Mutating a Nanobody Against an IS200-like Transposase Domain

An aspartate on a helix, beside a patch of hydrophobic side chains, was the most distinctive residue of the site. The target was a transposase IS200-like domain-containing protein from Candidatus Roizmanbacteria, and the binder was a nanobody of 121 residues. All structures and binding effects described here were computed, not measured.

Target sequence: MPGRTHTFITGGVYHVYNRSIEGKKILTLEALCNKFLQIMWYYRSTASLLRLSNLFRLGNVFKKTYLKTVEDNSTFRVSILAYCLMPTHYHLLLRQNKNGGISHYVSQIQNSFTRYSNVKQKRSGPLFIHRFQSKPVVSDEVFKHVSRYIHLNSYSSGIVDNVFSYAWSSLHEYMEGGNPKWRLCDTVPLLQLFNQDKERYKKFILNNADYQKTLEICKYADRSHL

Starting nanobody: EVQLVESGGGLVQAGGFLRLSCELRGSTLKDYYIAWFRQAPGKEREFVAGMSGYADYAEFVKGRFTISRDNAKSTVYLQMSSLKPEDTAIYFCARSETRVASLLAAFYDYWGRGTQVTVSS

Co-folded model of the target and the binder:
């Protein structure tokens, strides 16, 4: 059964999500979550020609030059706009920058994480449901609410009582004085909708009226369609 | 410094015509993606039409509006026909730094001040 309802368009924004096979908790350990974020950081670049695990074998000078290219925004096949890692699933908000970028990116991050996790935990086989899900973000209103849904997922799923205490989402990149472990997101487009004011975004995140609209816009991502 | 200046708005009766102009000052059109958005009172800005090489149209204006460009004048036009009262809005011109289309206003870097279009019944 196909898991997508349409082809990814370059320039388009998509809510991309997948879950573990059999509901296994594959993203609970700090080391695994950090690795997943490192993998997300690395494979967004078309310059990531080497396996991440092989970087430590490079000479210092070449490695430094190589990583500068990997970090160059002009090489990104996708821009990460938001993310949340949950114990049994992940949510990404991605813009496709290059043709085929989203499909390639998701394949690379899932395959790389699966290899790492299998070796570390002495298992074999896939960790993720074969076909990831996606939904196009077709308006600025939808963009705001999907970002809210993703950033509140740890709270709405009951993992934390305070969403600002959850380390494995991009919410900290959108907060004044935030101290994110990774700087993965292009925060500019979303914050433009809030006059580049992180406090206005925080108020939006906390507003009960916006919560109901977020639920209606993001119903498609509920358990029956993961 | 890049500036986008809209003109051509006004009051028109339902079924009427208008042509909006967006002049880029401080830059040429090049291959930049230039789009028209509109904002009705109490609503978010919404995509109307855009182009770099070939034109894109929102479904609600398809067949009624035509976008075109004049590279020599660094100007993009929106020809509006069969206007309806629900077309009443401030119309904005926007440019992205990229050549890539977007339906989302969030991805446009330069904006004009807008021009008012009012369609009376």
């Amino acid at each position: 059964m196909p898991g997508r309802t349409h082809t990814f368009i370059t320039g388009g924004v998509y809510h991309v999500y997948n879950r573990s096979i059999e509901g296994k908790k594959i993203l609970t350990l700090e080391a695994l979550c950090n690795k997943f974020l490192q993998i997300m950081w690395y494979y967004r670049s078309t310059a990531s020609l080497l396996r991440l695990s092989n970087l430590f074998r490079l000479g210092n000078v070449f490695k430094k030059t190589y990583l500068k290219t990997v970090e160059d925004n002009s090489t990104f096949r996708v821009s990460i706009l938001a993310y949340c890692l949950m114990p049994t699933h992940y949510h990404l908000l991605l813009r496709q920058n290059k043709n085929g970028g989203i499909s390639h990116y998701v394949s690379q991050i899932q395959n790389s994480f699966t290899r790492y996790s299998n070796v570390k935990q002495k298992r074999s086989g896939p960790l993720f449901i074969h076909r990831f899900q996606s939904k196009p973000v077709v308006s600025d209103e939808v963009f705001k609410h999907v970002s809210r849904y993703i950033h509140l997922n740890s709270y709405s799923s009951g993992i934390v009582d305070n969403v600002f205490s959850y380390a494995w989402s991009s919410l900290h990149e959108y907060m004044e004085g935030g101290n994110p472990k990774w700087r993965l997101c292009d925060t500019v487009p979303l914050l433009q909708l809030f006059n580049q004011d992180k406090e206005r975004y925080k108020k939006f995140i906390l507003n009960n009226a916006d919560y109901q609209k977020t639920l209606e816009i993001c119903k498609y991502a509920d358990r029956s369609h993961l | 410094e890049v500036q986008l200046v809209e003109s051509g708005g006004g009051l028109v009766q339902a079924g009427g015509f208008l042509r909006l102009s967006c002049e880029l000052r401080g830059s040429t059109l090049k291959d930049y993606y230039i789009a028209w958005f509109r904002q009705a009172p109490g609503k978010e800005r919404e995509f109307v039409a855009g182009m770099s090489g070939y034109a894109d149209y929102a479904e609600f204006v398809k067949g009624r509006f035509t976008i075109s460009r004049d590279n020599a004048k660094s100007t993009v036009y929106l020809q509006m026909s069969s206007l309806k009262p629900e077309d009443t809005a401030i119309y904005f011109c926007a440019r992205s730094e990229t050549r890539v289309a977007s339906l989302l206003a969030a991805f446009y870097d330069y904006w004009g001040r807008g021009t008012q279009v009012t369609v009376s019944s």

Residues were numbered sequentially along each chain. The starting nanobody engaged the site mainly through its CDR3 loop. Its Leu104, Ala106 and Phe107 covered a patch including target Val13, Phe143 and Pro189, while the backbone of its Ala105 and Ala106 hydrogen-bonded to the target aspartate, Asp140.

The first step mutated binder alanine 105 to serine, which was predicted to make the nanobody bind better. Serine kept the backbone hydrogen bond to target Asp140 and added another through its hydroxyl. This apparently outweighed the loss of the bond between binder Ala106 and the same aspartate. The variant became the current lead.

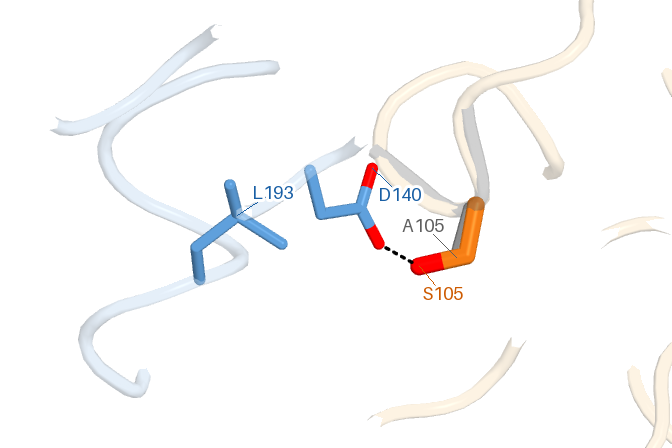
Alanine 105 to serine, with the old side chain in gray, the new one in orange, and target Asp140 and Leu193 in blue. These views use one predicted model apiece and draw its polar contacts as dashes; only those that persist from model to model count as bonds in the text.

The next step combined two CDR3 mutations, alanine 101 to proline and leucine 103 to arginine, and was computed to be favorable for binding. Ala101 had only grazed the target, whereas the Pro101 backbone hydrogen-bonded to target Arg95. Arg103 gave up the leucine's packing against target Val138, and binder Ala106 regained its bond to Asp140. Proline may have stiffened the loop in a useful shape, but neither mutation was tested alone. Both were carried forward.

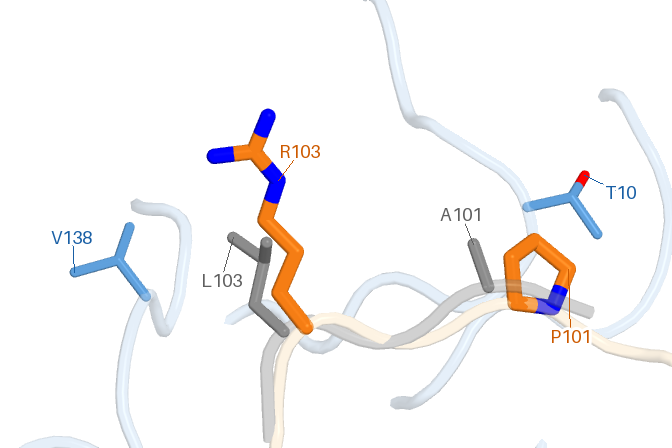
Alanine 101 to proline and leucine 103 to arginine, with target Thr10 and Val138.

There was reason to expect that mutating aspartate 109 to tyrosine, also in CDR3, made binding stronger. The aspartate had scarcely reached target Gln192, while the tyrosine lay against both Gln192 and Val188. Either the added packing or the removal of a negative charge could have helped. Tyr109 was kept, although a salt bridge from binder Glu44 to target Lys144 was lost.

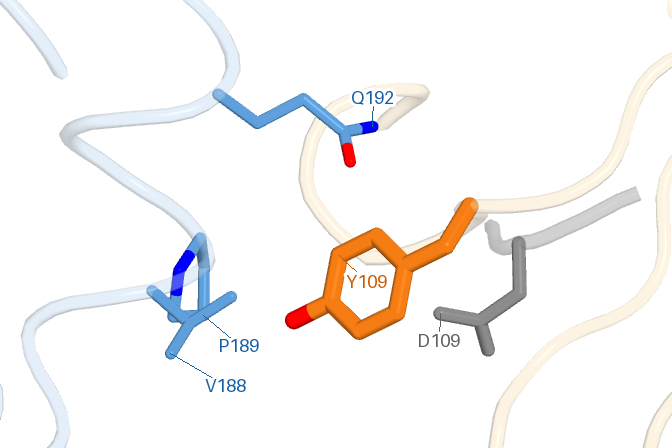
Aspartate 109 to tyrosine, with target Val188, Pro189 and Gln192.

According to the structural model, mutating aspartate 56 to tyrosine in CDR2 greatly decreased binding. Neither residue made a lasting contact with the target, so the contacts did not explain the result. The current lead retained Asp56.

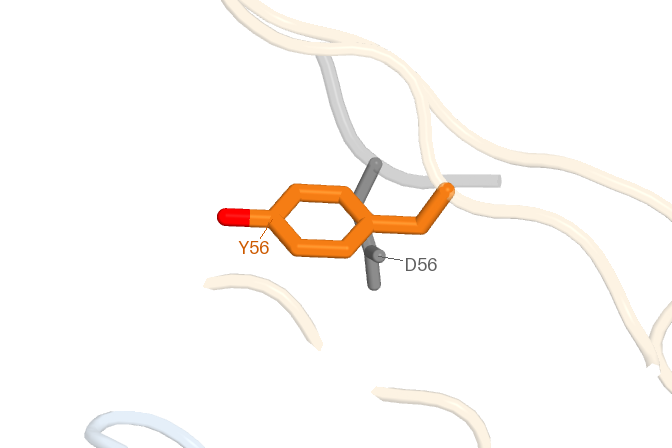
Aspartate 56 to tyrosine, with no target residue near enough to draw.

Changing CDR3 valine 100 to tyrosine was predicted to make the nanobody bind worse. The backbone hydrogen bond to target Arg95 survived, but the ring rested on target Asn97, whereas valine had rested on Arg95 itself. The compact valine probably fitted this spot better, and it stayed.

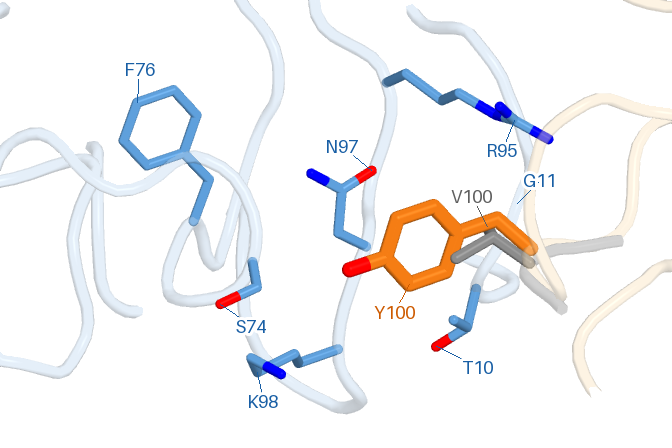
Valine 100 to tyrosine, with target residues including Thr10, Arg95 and Asn97.

A step from serine 105 to arginine in the binder was modelled as favorable for binding. Arginine preserved the backbone bond to target Asp140, replaced the hydroxyl's hydrogen bond with a salt bridge, and packed against Asp140 and Leu193. Its charged tip and long aliphatic stem seemed well matched to an acid with a hydrophobic neighbor. The serine's backbone bond to target Gln192 disappeared, as did the contact of binder Phe107 with target Leu81. Arg105 entered the current lead.

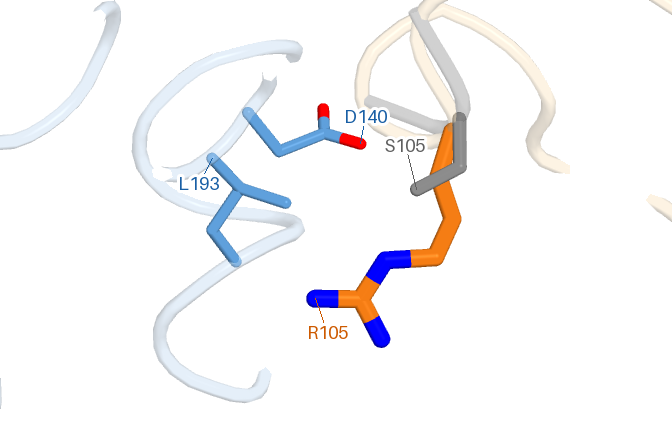
Serine 105 to arginine, with target Asp140 and Leu193.

Mutating CDR3 serine 102 to glutamate was expected to make binding much weaker. Serine had only brushed target Arg95, and glutamate formed a salt bridge with it. The binder also gained backbone bonds to target Gln192 and recovered the Glu44 bridge to target Lys144, but its Pro101 lost the backbone bond to Arg95. The new contacts may have come at the expense of the loop's fit, and the mutation was discarded.

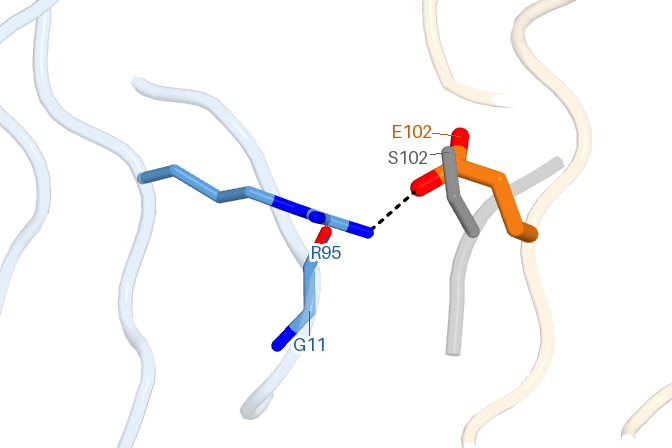
Serine 102 to glutamate, with target Gly11 and Arg95.

In the model, mutating serine 102 to lysine sharply decreased binding, and the nanobody could not be placed reliably on the target. Repulsion from target Arg95 was plausible, but since both charges had fared badly, limited room for a long side chain was the simpler inference. Ser102 remained.

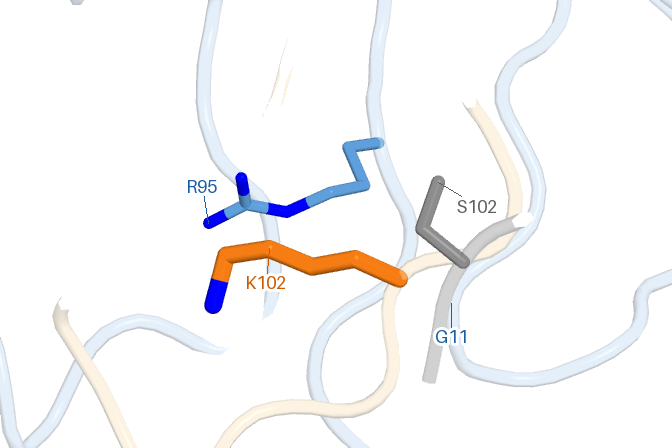
Serine 102 to lysine, with target Gly11 and Arg95.

The step from binder alanine 106 to glutamate made predicted binding far worse and yielded no trustworthy arrangement of the complex. Alanine had nestled against target Phe143, Pro189 and Leu193, with its backbone bonded to Asp140. Glutamate would presumably have forced a larger, charged group into this nonpolar space, close to another acid. Alanine was retained.

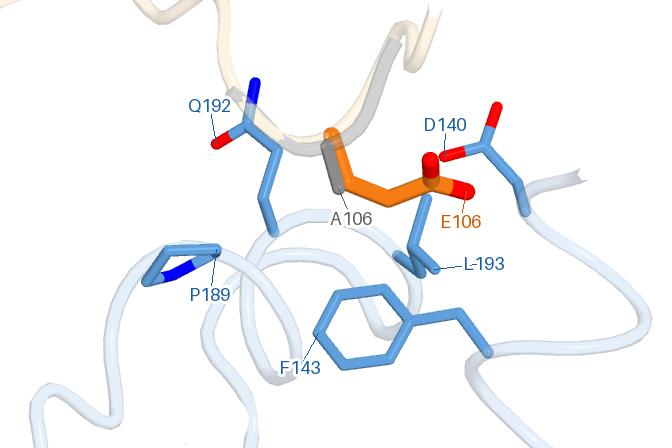
Alanine 106 to glutamate, overlaid on the current lead's pose, with target Asp140, Phe143, Pro189, Gln192 and Leu193.

Together, aspartate 31 to glycine in CDR1 and valine 100 to tyrosine were computed to be strongly unfavorable for binding. Position 31 had no stable target contact before or after. Tyr100 leaned on target Thr10, abandoning the valine's backbone bond to Arg95 and its packing against Arg95 and Asn97, although binder Leu104 gained contact with target Phe143. Tyrosine had been unfavorable alone in an earlier lead, but the glycine's share was unknown. Neither was kept.

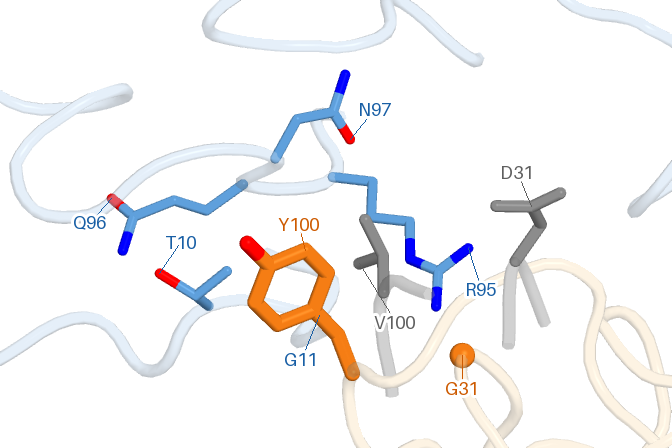
Valine 100 to tyrosine and aspartate 31 to glycine, with target residues including Thr10, Arg95 and Asn97.

There were grounds to expect that mutating binder arginine 105 to lysine made binding weaker. Lysine kept the backbone bond to target Asp140 and the packing against Asp140 and Leu193, but formed no salt bridge. Positive charge alone thus seemed insufficient without the reach and shape of the guanidinium group. Arg105 stayed.

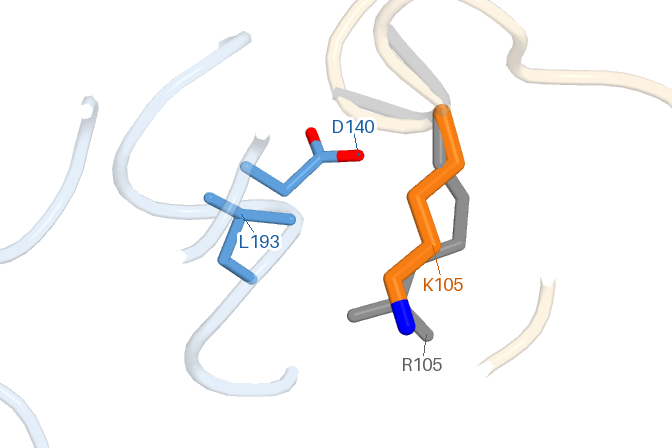
Arginine 105 to lysine, with target Asp140 and Leu193.

According to the model, pairing aspartate 56 to tyrosine with valine 100 to tyrosine greatly decreased binding. Binder position 56 again made no persistent contact. Tyr100 lay against target Thr10 and hydrogen-bonded to the Asn97 backbone, but lost the valine's hold on Arg95. Each mutation had been unfavorable separately, and the pair was also set aside.

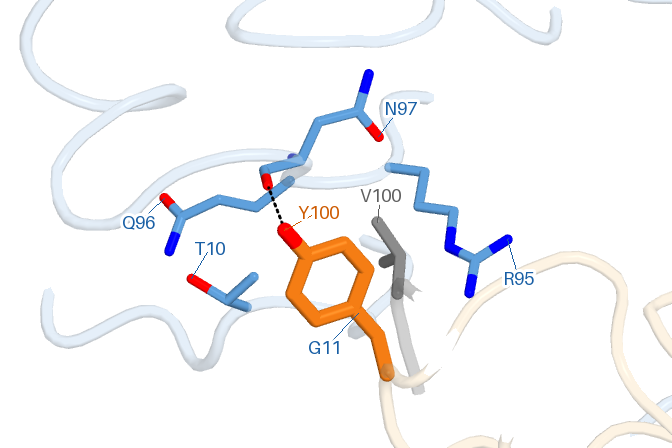
Valine 100 to tyrosine in the double mutant, with target residues including Thr10, Arg95 and Asn97.

Mutating CDR3 phenylalanine 107 to tryptophan was predicted to make the nanobody bind much worse, and left its placement uncertain. Phenylalanine had fitted among target Val13, Arg95, Phe143 and Pro189. That pocket was probably too tight for the larger indole ring, and the current lead kept Phe107.

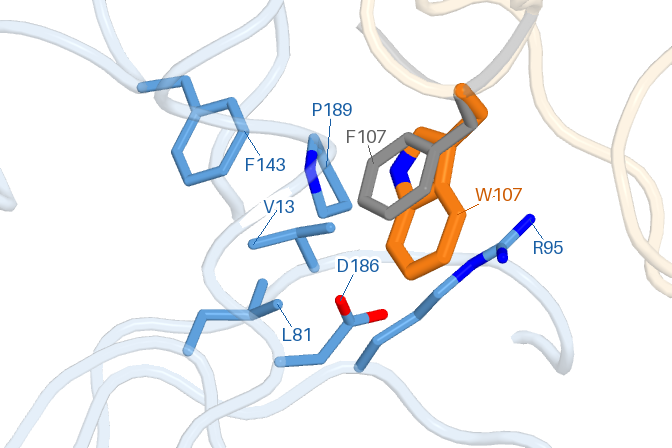
Phenylalanine 107 to tryptophan, overlaid on the current lead's pose, with target residues including Val13, Arg95, Phe143 and Pro189.

The step from binder tyrosine 109 to alanine was computed to be roughly neutral for binding. Alanine lost the packing against target Val188 and only skimmed Gln192. This suggested that the earlier gain here owed more to removing aspartate than to adding a ring. Tyr109 was left in place.

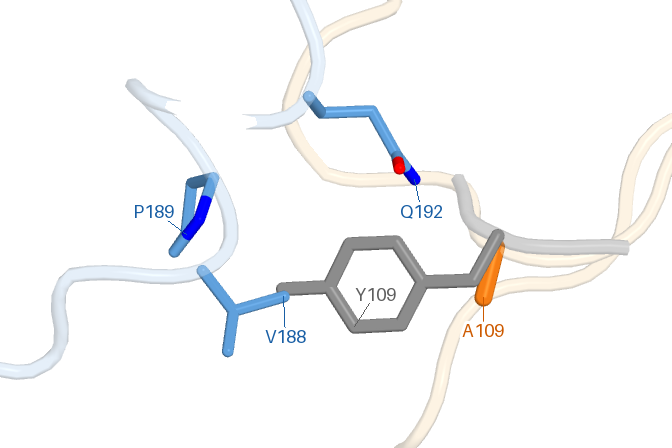
Tyrosine 109 to alanine, with target Val188, Pro189 and Gln192.

The best design therefore carried alanine 101 to proline, leucine 103 to arginine, alanine 105 to arginine and aspartate 109 to tyrosine. It was predicted to bind far better than the starting nanobody, and its interface was modelled with confidence.

Final nanobody: EVQLVESGGGLVQAGGFLRLSCELRGSTLKDYYIAWFRQAPGKEREFVAGMSGYADYAEFVKGRFTISRDNAKSTVYLQMSSLKPEDTAIYFCARSETRVPSRLRAFYYYWGRGTQVTVSS

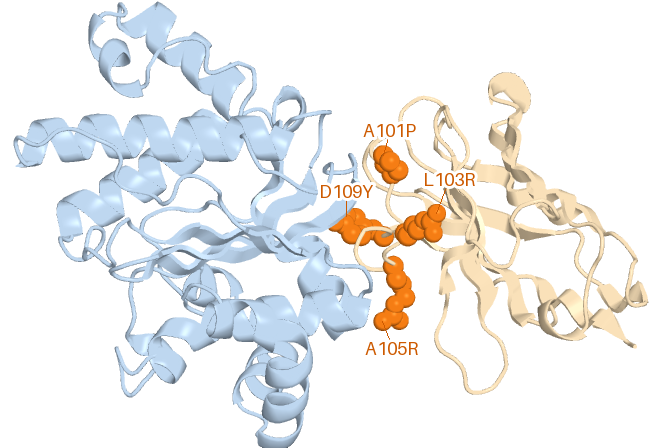
The final complex, with the target in pale blue, the binder in pale orange and the mutated side chains as orange spheres.

Overall, the predictions favored a binder whose CDR3 combined close nonpolar packing with backbone hydrogen bonds to target Arg95, Asp140 and Gln192. At binder position 105 they preferred arginine, paired with Asp140, over serine or lysine. The hydrophobic patch suited a small alanine at 106 and phenylalanine at 107, alongside Leu104, which was never varied. Near target Arg95, they favored compact residues: Val100, Ser102 and Pro101, the last tested only together with Arg103. Position 109 accepted either tyrosine or alanine in place of the original acid. The changes they disfavored were tyrosine at 100, long charged side chains at 102, glutamate at 106, tryptophan at 107 and, for reasons the contacts did not reveal, tyrosine at 56.